Target, holo-[acyl-carrier-protein] synthase from Micrococcales: MIRGIGIDVVNIERFAETIRRTPALVGRLFTAKESEGLTARSLAARFAAKEALAKALGAPGGLAWHDAVIEGGRGEPPVIRLTGTCADRAAQLGATRWHVSLTHDEPVAQAVVILEG

Starting minibinder, 63 residues: SELEEEERYAESSLKLFRKLIRDLRRHYERGKLSEEAYRYAVEAIEESMRQVERDFERAAAAQ

Folding the sequences together gives this model.
């Protein structure tokens, strides 16, 4: 059964300028491990994935950015690991598994997240 | 021009949505995504693609 879906589109250059102006935002959005070694376009795609996840969870407010960690990529399929606020919300919705797909090609990054349960 | 930039953004967006659909198909074929989830997600992405086209048409008509 589908428990939620989210789709998000991010302008890569706008995202890159935002983190250039406010470098601390990278650490607010991502753990150090998530962001290590990634280009701005790769971070924009992961941000789109976190936004898509929030939409799939019904955008309830109070979701913590670090409670949804994107792992993999760069030749490996990405996955989302949910903890804390995000895991609690997924459980409230009856979601028992989730899927992410993300991609980028200038000027756009996009992601989709699906919750099943 | 601004319209040319909007056209490039729309074209890139549509190209990427098609890539997301292909990636979801692979997940489904590998048994990692249910048929129900695959069909639902493709339908949602296709509606997003239609919205991109409508938005561009409105921008072009405003010229």
């Amino acid at each position: 059964m589908i428990r939620g879906i989210g789709i998000d589109v991010v302008n890569i250059e706008r995202f890159a300028e935002t983190i250039r102006r406010t470098p601390a935002l990278v650490g607010r959005l991502f753990t150090a491990k998530e962001s290590e070694g990634l280009t701005a376009r790769s971070l924009a795609a992961r941000f789109a994935a976190k936004e898509a996840l929030a939409k799939a969870l019904g955008a309830p407010g109070g979701l913590a950015w670090h409670d949804a960690v994107i792992e993999g990529g760069r030749g490996e399929p990405p996955v989302i690991r949910l903890t804390g606020t995000c895991a609690d919300r997924a459980a409230q919705l009856g979601a028992t598994r989730w899927h992410v797909s993300l991609t980028h090609d200038e000027p756009v990054a996009q992601a989709v997240v699906i919750l099943e349960g | 021009s601004e319209l040319e930039e909007e056209e490039r953004y729309a074209e890139s967006s549509l190209k990427l949505f098609r890539k997301l659909i292909r990636d979801l198909r692979r997940h489904y074929e590998r048994g990692k995504l249910s048929e129900e989830a695959y069909r639902y997600a493709v339908e949602a992405i296709e509606e997003s693609m239609r919205q991109v086209e409508r938005d561009f048409e409105r921008a072009a008509a405003a010229q």

The site is mostly β-strand. The binder's first helix lies along target residues S101 to V112, its connecting loop meets H99 and E116, and its second helix covers I2, I5 and I114. Every structure and verdict on binding here comes from computed models of the interface, not from measurement.

What happens with E to F at position 36? In the starting design, the binder's E36 hydrogen-bonds to the backbone of target M1 and rests against I2.

Prediction: Computed binding drops sharply. F36 still touches I2, and binder L24 gains contact with target I114, but the hydrogen bond is gone. An aromatic ring may be a poor replacement for a polar group beside the target's N-terminus.

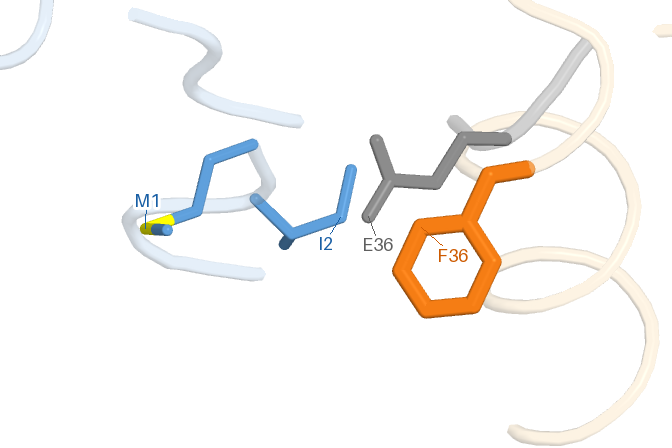
E to F at position 36 beside target M1 and I2, with the old side chain gray, the new one orange and target residues blue. Throughout, dashed lines are the polar contacts of just the one model drawn; the text counts only contacts that most of the models share.

What about S to I at position 12? The binder's S12 hydrogen-bonds to the backbone of target D105 and touches V108.

Prediction: The substitution is expected to enhance affinity, and this design becomes the current lead. I12 gives up the hydrogen bond and packs against both D105 and V108. Extra nonpolar surface next to the valine probably outweighs that loss.

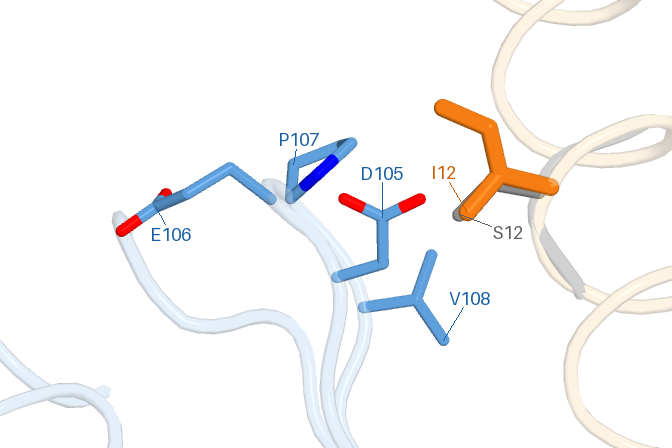
S to I at position 12, with target D105, E106, P107 and V108.

How does L to F at position 33 fare? The binder's L33, in the loop, lies against target H99.

Prediction: This is a much poorer predicted binder than the current lead. F33 keeps the H99 contact, but binder A37 no longer meets target E116. The larger ring may push the start of the second helix away.

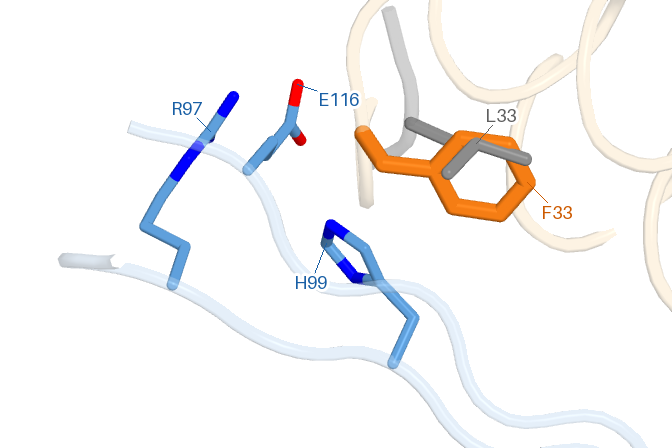
L to F at position 33, with target R97, H99 and E116.

What follows from K to S at position 32? The binder's K32, also in the loop, makes a backbone hydrogen bond to target H99.

Prediction: Computed binding hardly moves, and the lead keeps K32. S32 retains that bond and adds a backbone bond to target R97, while binder F17 loses touch with target V9. The lysine side chain seems to contribute little.

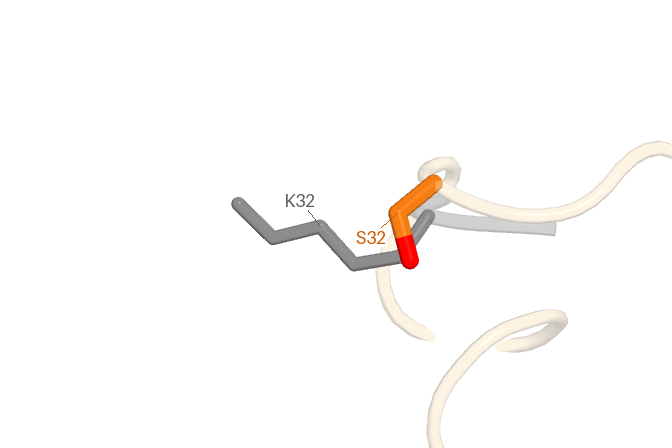
K to S at position 32, with no target residue near enough to draw.

And A to K at position 37? The binder's A37, in the second helix, sits against target E116.

Prediction: The step is predicted to be very harmful. The model cannot place the binder with confidence, so there are no reliable new contacts to read. Lysine might pair with glutamate in principle, but this spot may have too little room for it.

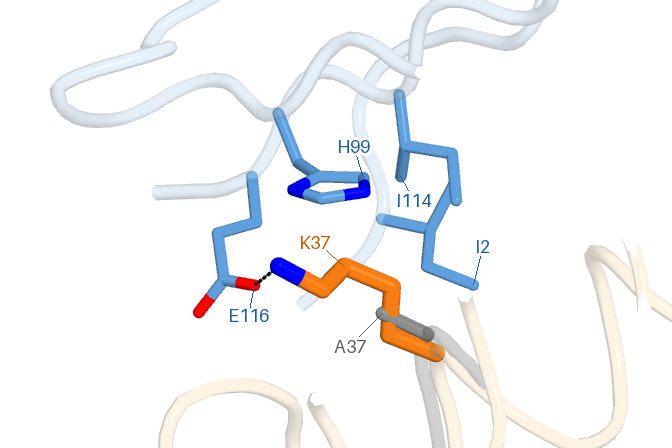
A to K at position 37, with target I2, H99, I114 and E116.

What does A to Q at position 41 do? The binder's A41, one helical turn further on, touches target I114.

Prediction: Computed binding goes down a long way. Q41 reaches target I5, V112 and I114 and hydrogen-bonds to the backbone of V113. However, binder L20 loses target A111, and binder L24 loses V112. The longer, polar side chain probably crowds a nonpolar patch and displaces the first helix.

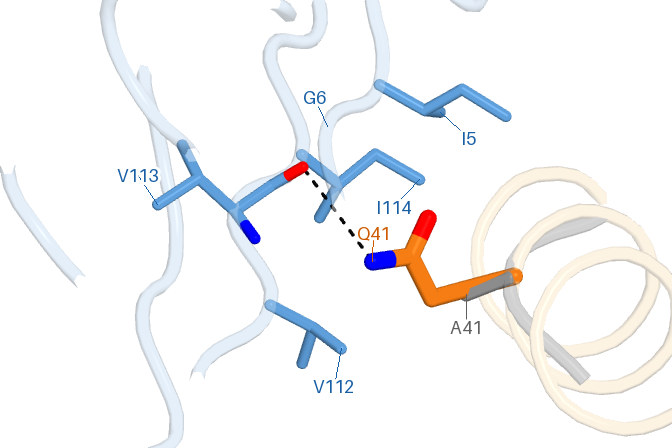
A to Q at position 41, with target I5, G6, V112, V113 and I114.

How about R to V at position 8? The binder's R8, in the first helix, only grazes target E106 and P107.

Prediction: The substitution is expected to reduce affinity greatly. V8 makes no consistent contact with the target. Such light contacts do not explain so large a fall, though lost attraction to E106 or valine's weaker preference for helices could contribute.

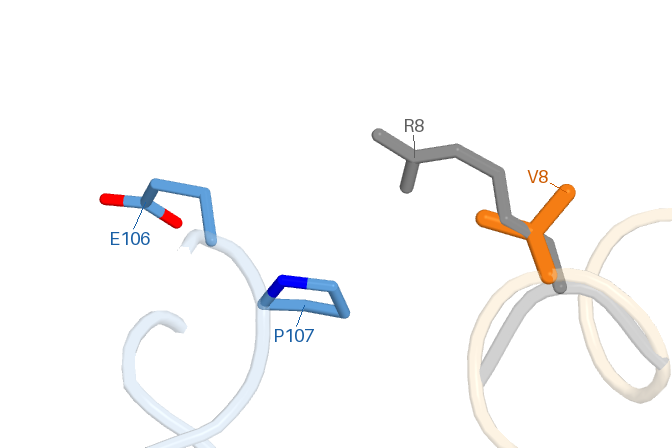
R to V at position 8, with target E106 and P107.

What comes of I to Y at position 45? The binder's I45, in the second helix, rests on target V112.

Prediction: The result is a far poorer predicted binder. Y45 touches target I7 as well as V112, but binder F17, L20 and D23 lose packing against target I7, A111 and S101, respectively. The bulky ring appears to gain its contact at the first helix's expense.

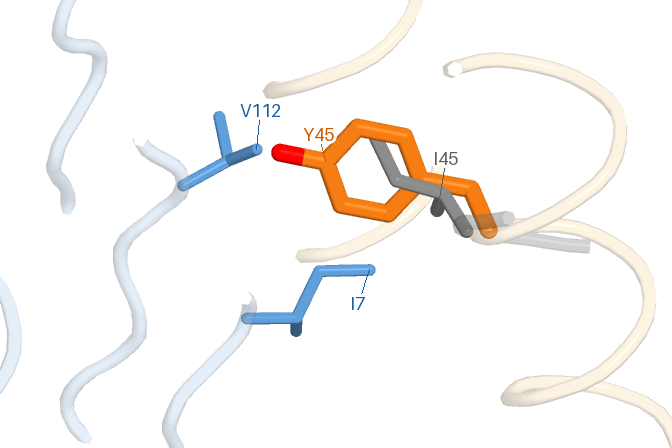
I to Y at position 45, with target I7 and V112.

What happens with Y to W at position 9? In the current lead, the binder's Y9 lies against target N11, P107 and V108.

Prediction: The step is predicted to be helpful, and W9 joins I12 in the current lead. Tryptophan keeps those contacts and reaches target V9, which binder F17 now leaves, while binder I12 gains target P107. The broader ring probably covers this largely nonpolar end of the site more fully.

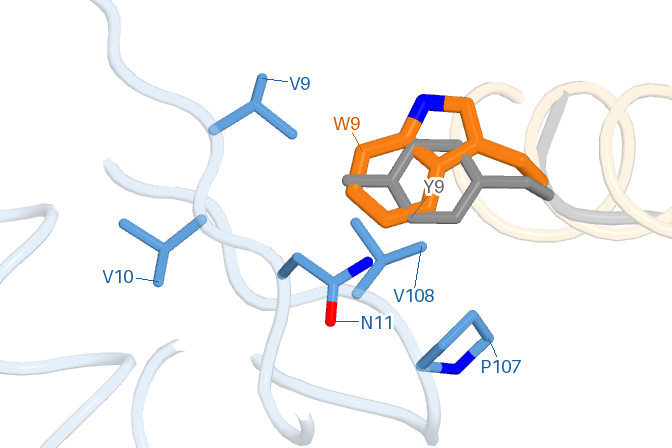
Y to W at position 9, with target V9, V10, N11, P107 and V108.

What about R to S at position 30? The binder's R30, at the end of the first helix, has no lasting contact with the target.

Prediction: The substitution is predicted to be harmless but no improvement, so it is not kept. S30 also stays clear of the target, which likely explains the indifference.

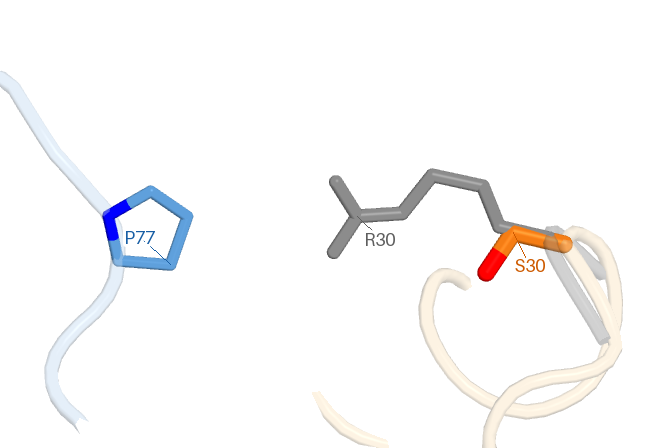
R to S at position 30, with target P77.

How does K to R at position 15 fare? The binder's K15 forms a salt bridge with target D105.

Prediction: Computed binding holds about level, and K15 stays. R15 forms the same bridge, although binder I12 slips off target P107. Either positive side chain seems able to serve the aspartate.

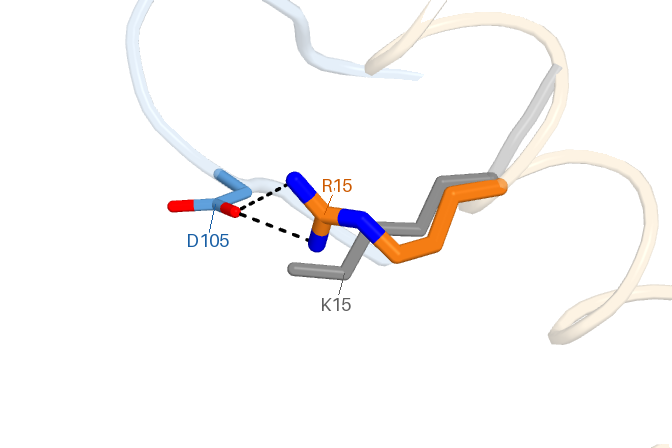
K to R at position 15, with target D105.

What does K to S at position 32 do now that the lead carries W9? The binder's K32 still bonds to target H99 through the backbone.

Prediction: Expected affinity is again about the same, and the lead is unchanged. S32 preserves the H99 bond, this time without one to target R97. A backbone interaction can plausibly survive a change of side chain.

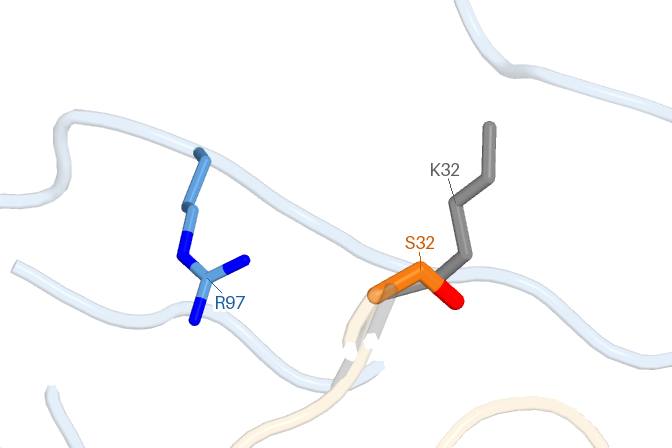
K to S at position 32, with target R97.

And S to A at position 48? The binder's S48, in the second helix, just brushes target I7.

Prediction: This is neither a better nor a poorer predicted binder, and it is not carried forward. A48 touches I7 just as lightly, suggesting that the hydroxyl adds little.

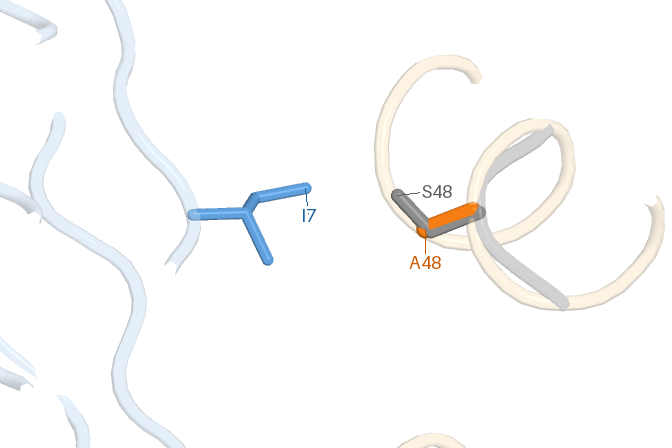
S to A at position 48, with target I7.

What follows from K to L at position 32? The binder's K32 meets the target through its backbone bond to H99.

Prediction: Computed binding stays roughly where it was, so lysine remains. L32 makes the same bond. Charged, polar and nonpolar residues all behave alike here, which points to the backbone as the part that matters.

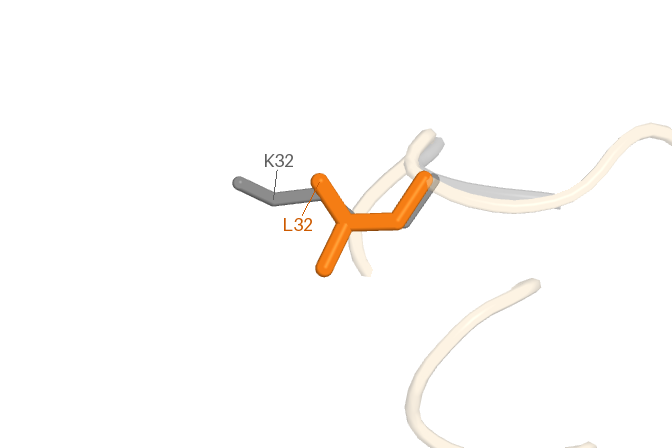
K to L at position 32, with no target residue close enough to show.

What comes of L to G at position 20? The binder's L20, in the first helix, packs against target S101, L102, T103, Q110 and A111.

Prediction: A large reduction in affinity is expected. G20 scarcely reaches S101, and although binder K19 picks up target T103, binder L24 loses target V112. Glycine probably leaves a gap in the middle of the interface and may loosen the helix.

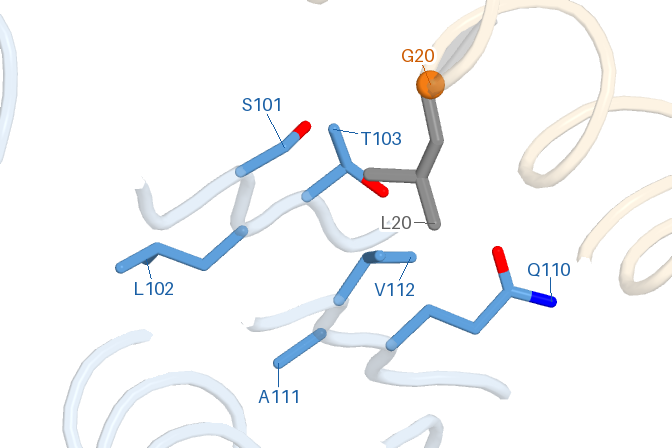
L to G at position 20, with target S101, L102, T103, Q110, A111 and V112.

How about L to R at position 20? The lead still has leucine there, spanning target S101 to T103, Q110 and A111.

Prediction: Computed binding falls steeply. R20 hydrogen-bonds to target S101 and touches T103 and V112, but lacks leucine's contacts with L102, Q110 and A111. Binder L24 again loses V112. Together with glycine, this suggests that the position needs both leucine's bulk and its nonpolar character.

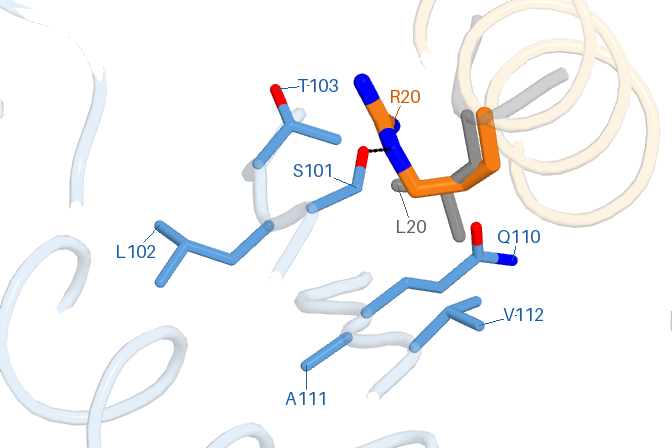
L to R at position 20, with target S101, L102, T103, Q110, A111 and V112.

The best design carries S to I at position 12 and Y to W at position 9. It is a much better predicted binder than the start, and its interface is modelled with confidence.

Final sequence: SELEEEERWAEISLKLFRKLIRDLRRHYERGKLSEEAYRYAVEAIEESMRQVERDFERAAAAQ

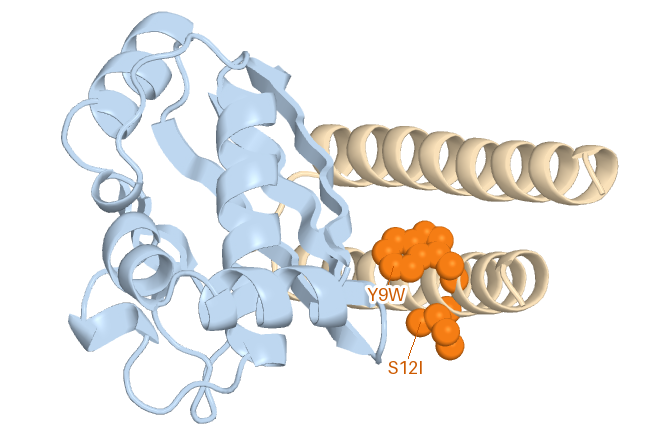
The final complex, with the target pale blue, the binder pale orange and the side chains that differ from the start as orange spheres.

What does this target want from a binder? The predictions favor generous nonpolar cover around target P107 and V108, from tryptophan at binder position 9 and isoleucine at 12. They favor leucine at binder position 20, flanked by L16, F17 and L24, which contact the target strands but were not varied. At the edges, they favor keeping binder R8, which hydrogen-bonds to the backbone of target E106 in the final model, and binder E36 near the target's N-terminus. Lysine or arginine at binder position 15 can pair with target D105.

From the loop into the second helix, the predictions favor the existing fit of binder L33, A37, A41 and I45, while positions 30, 32 and 48 tolerate the substitutions tried. They argue against larger side chains at 33, 37, 41 and 45, even when these add contacts of their own, and against a gap or a charge at 20.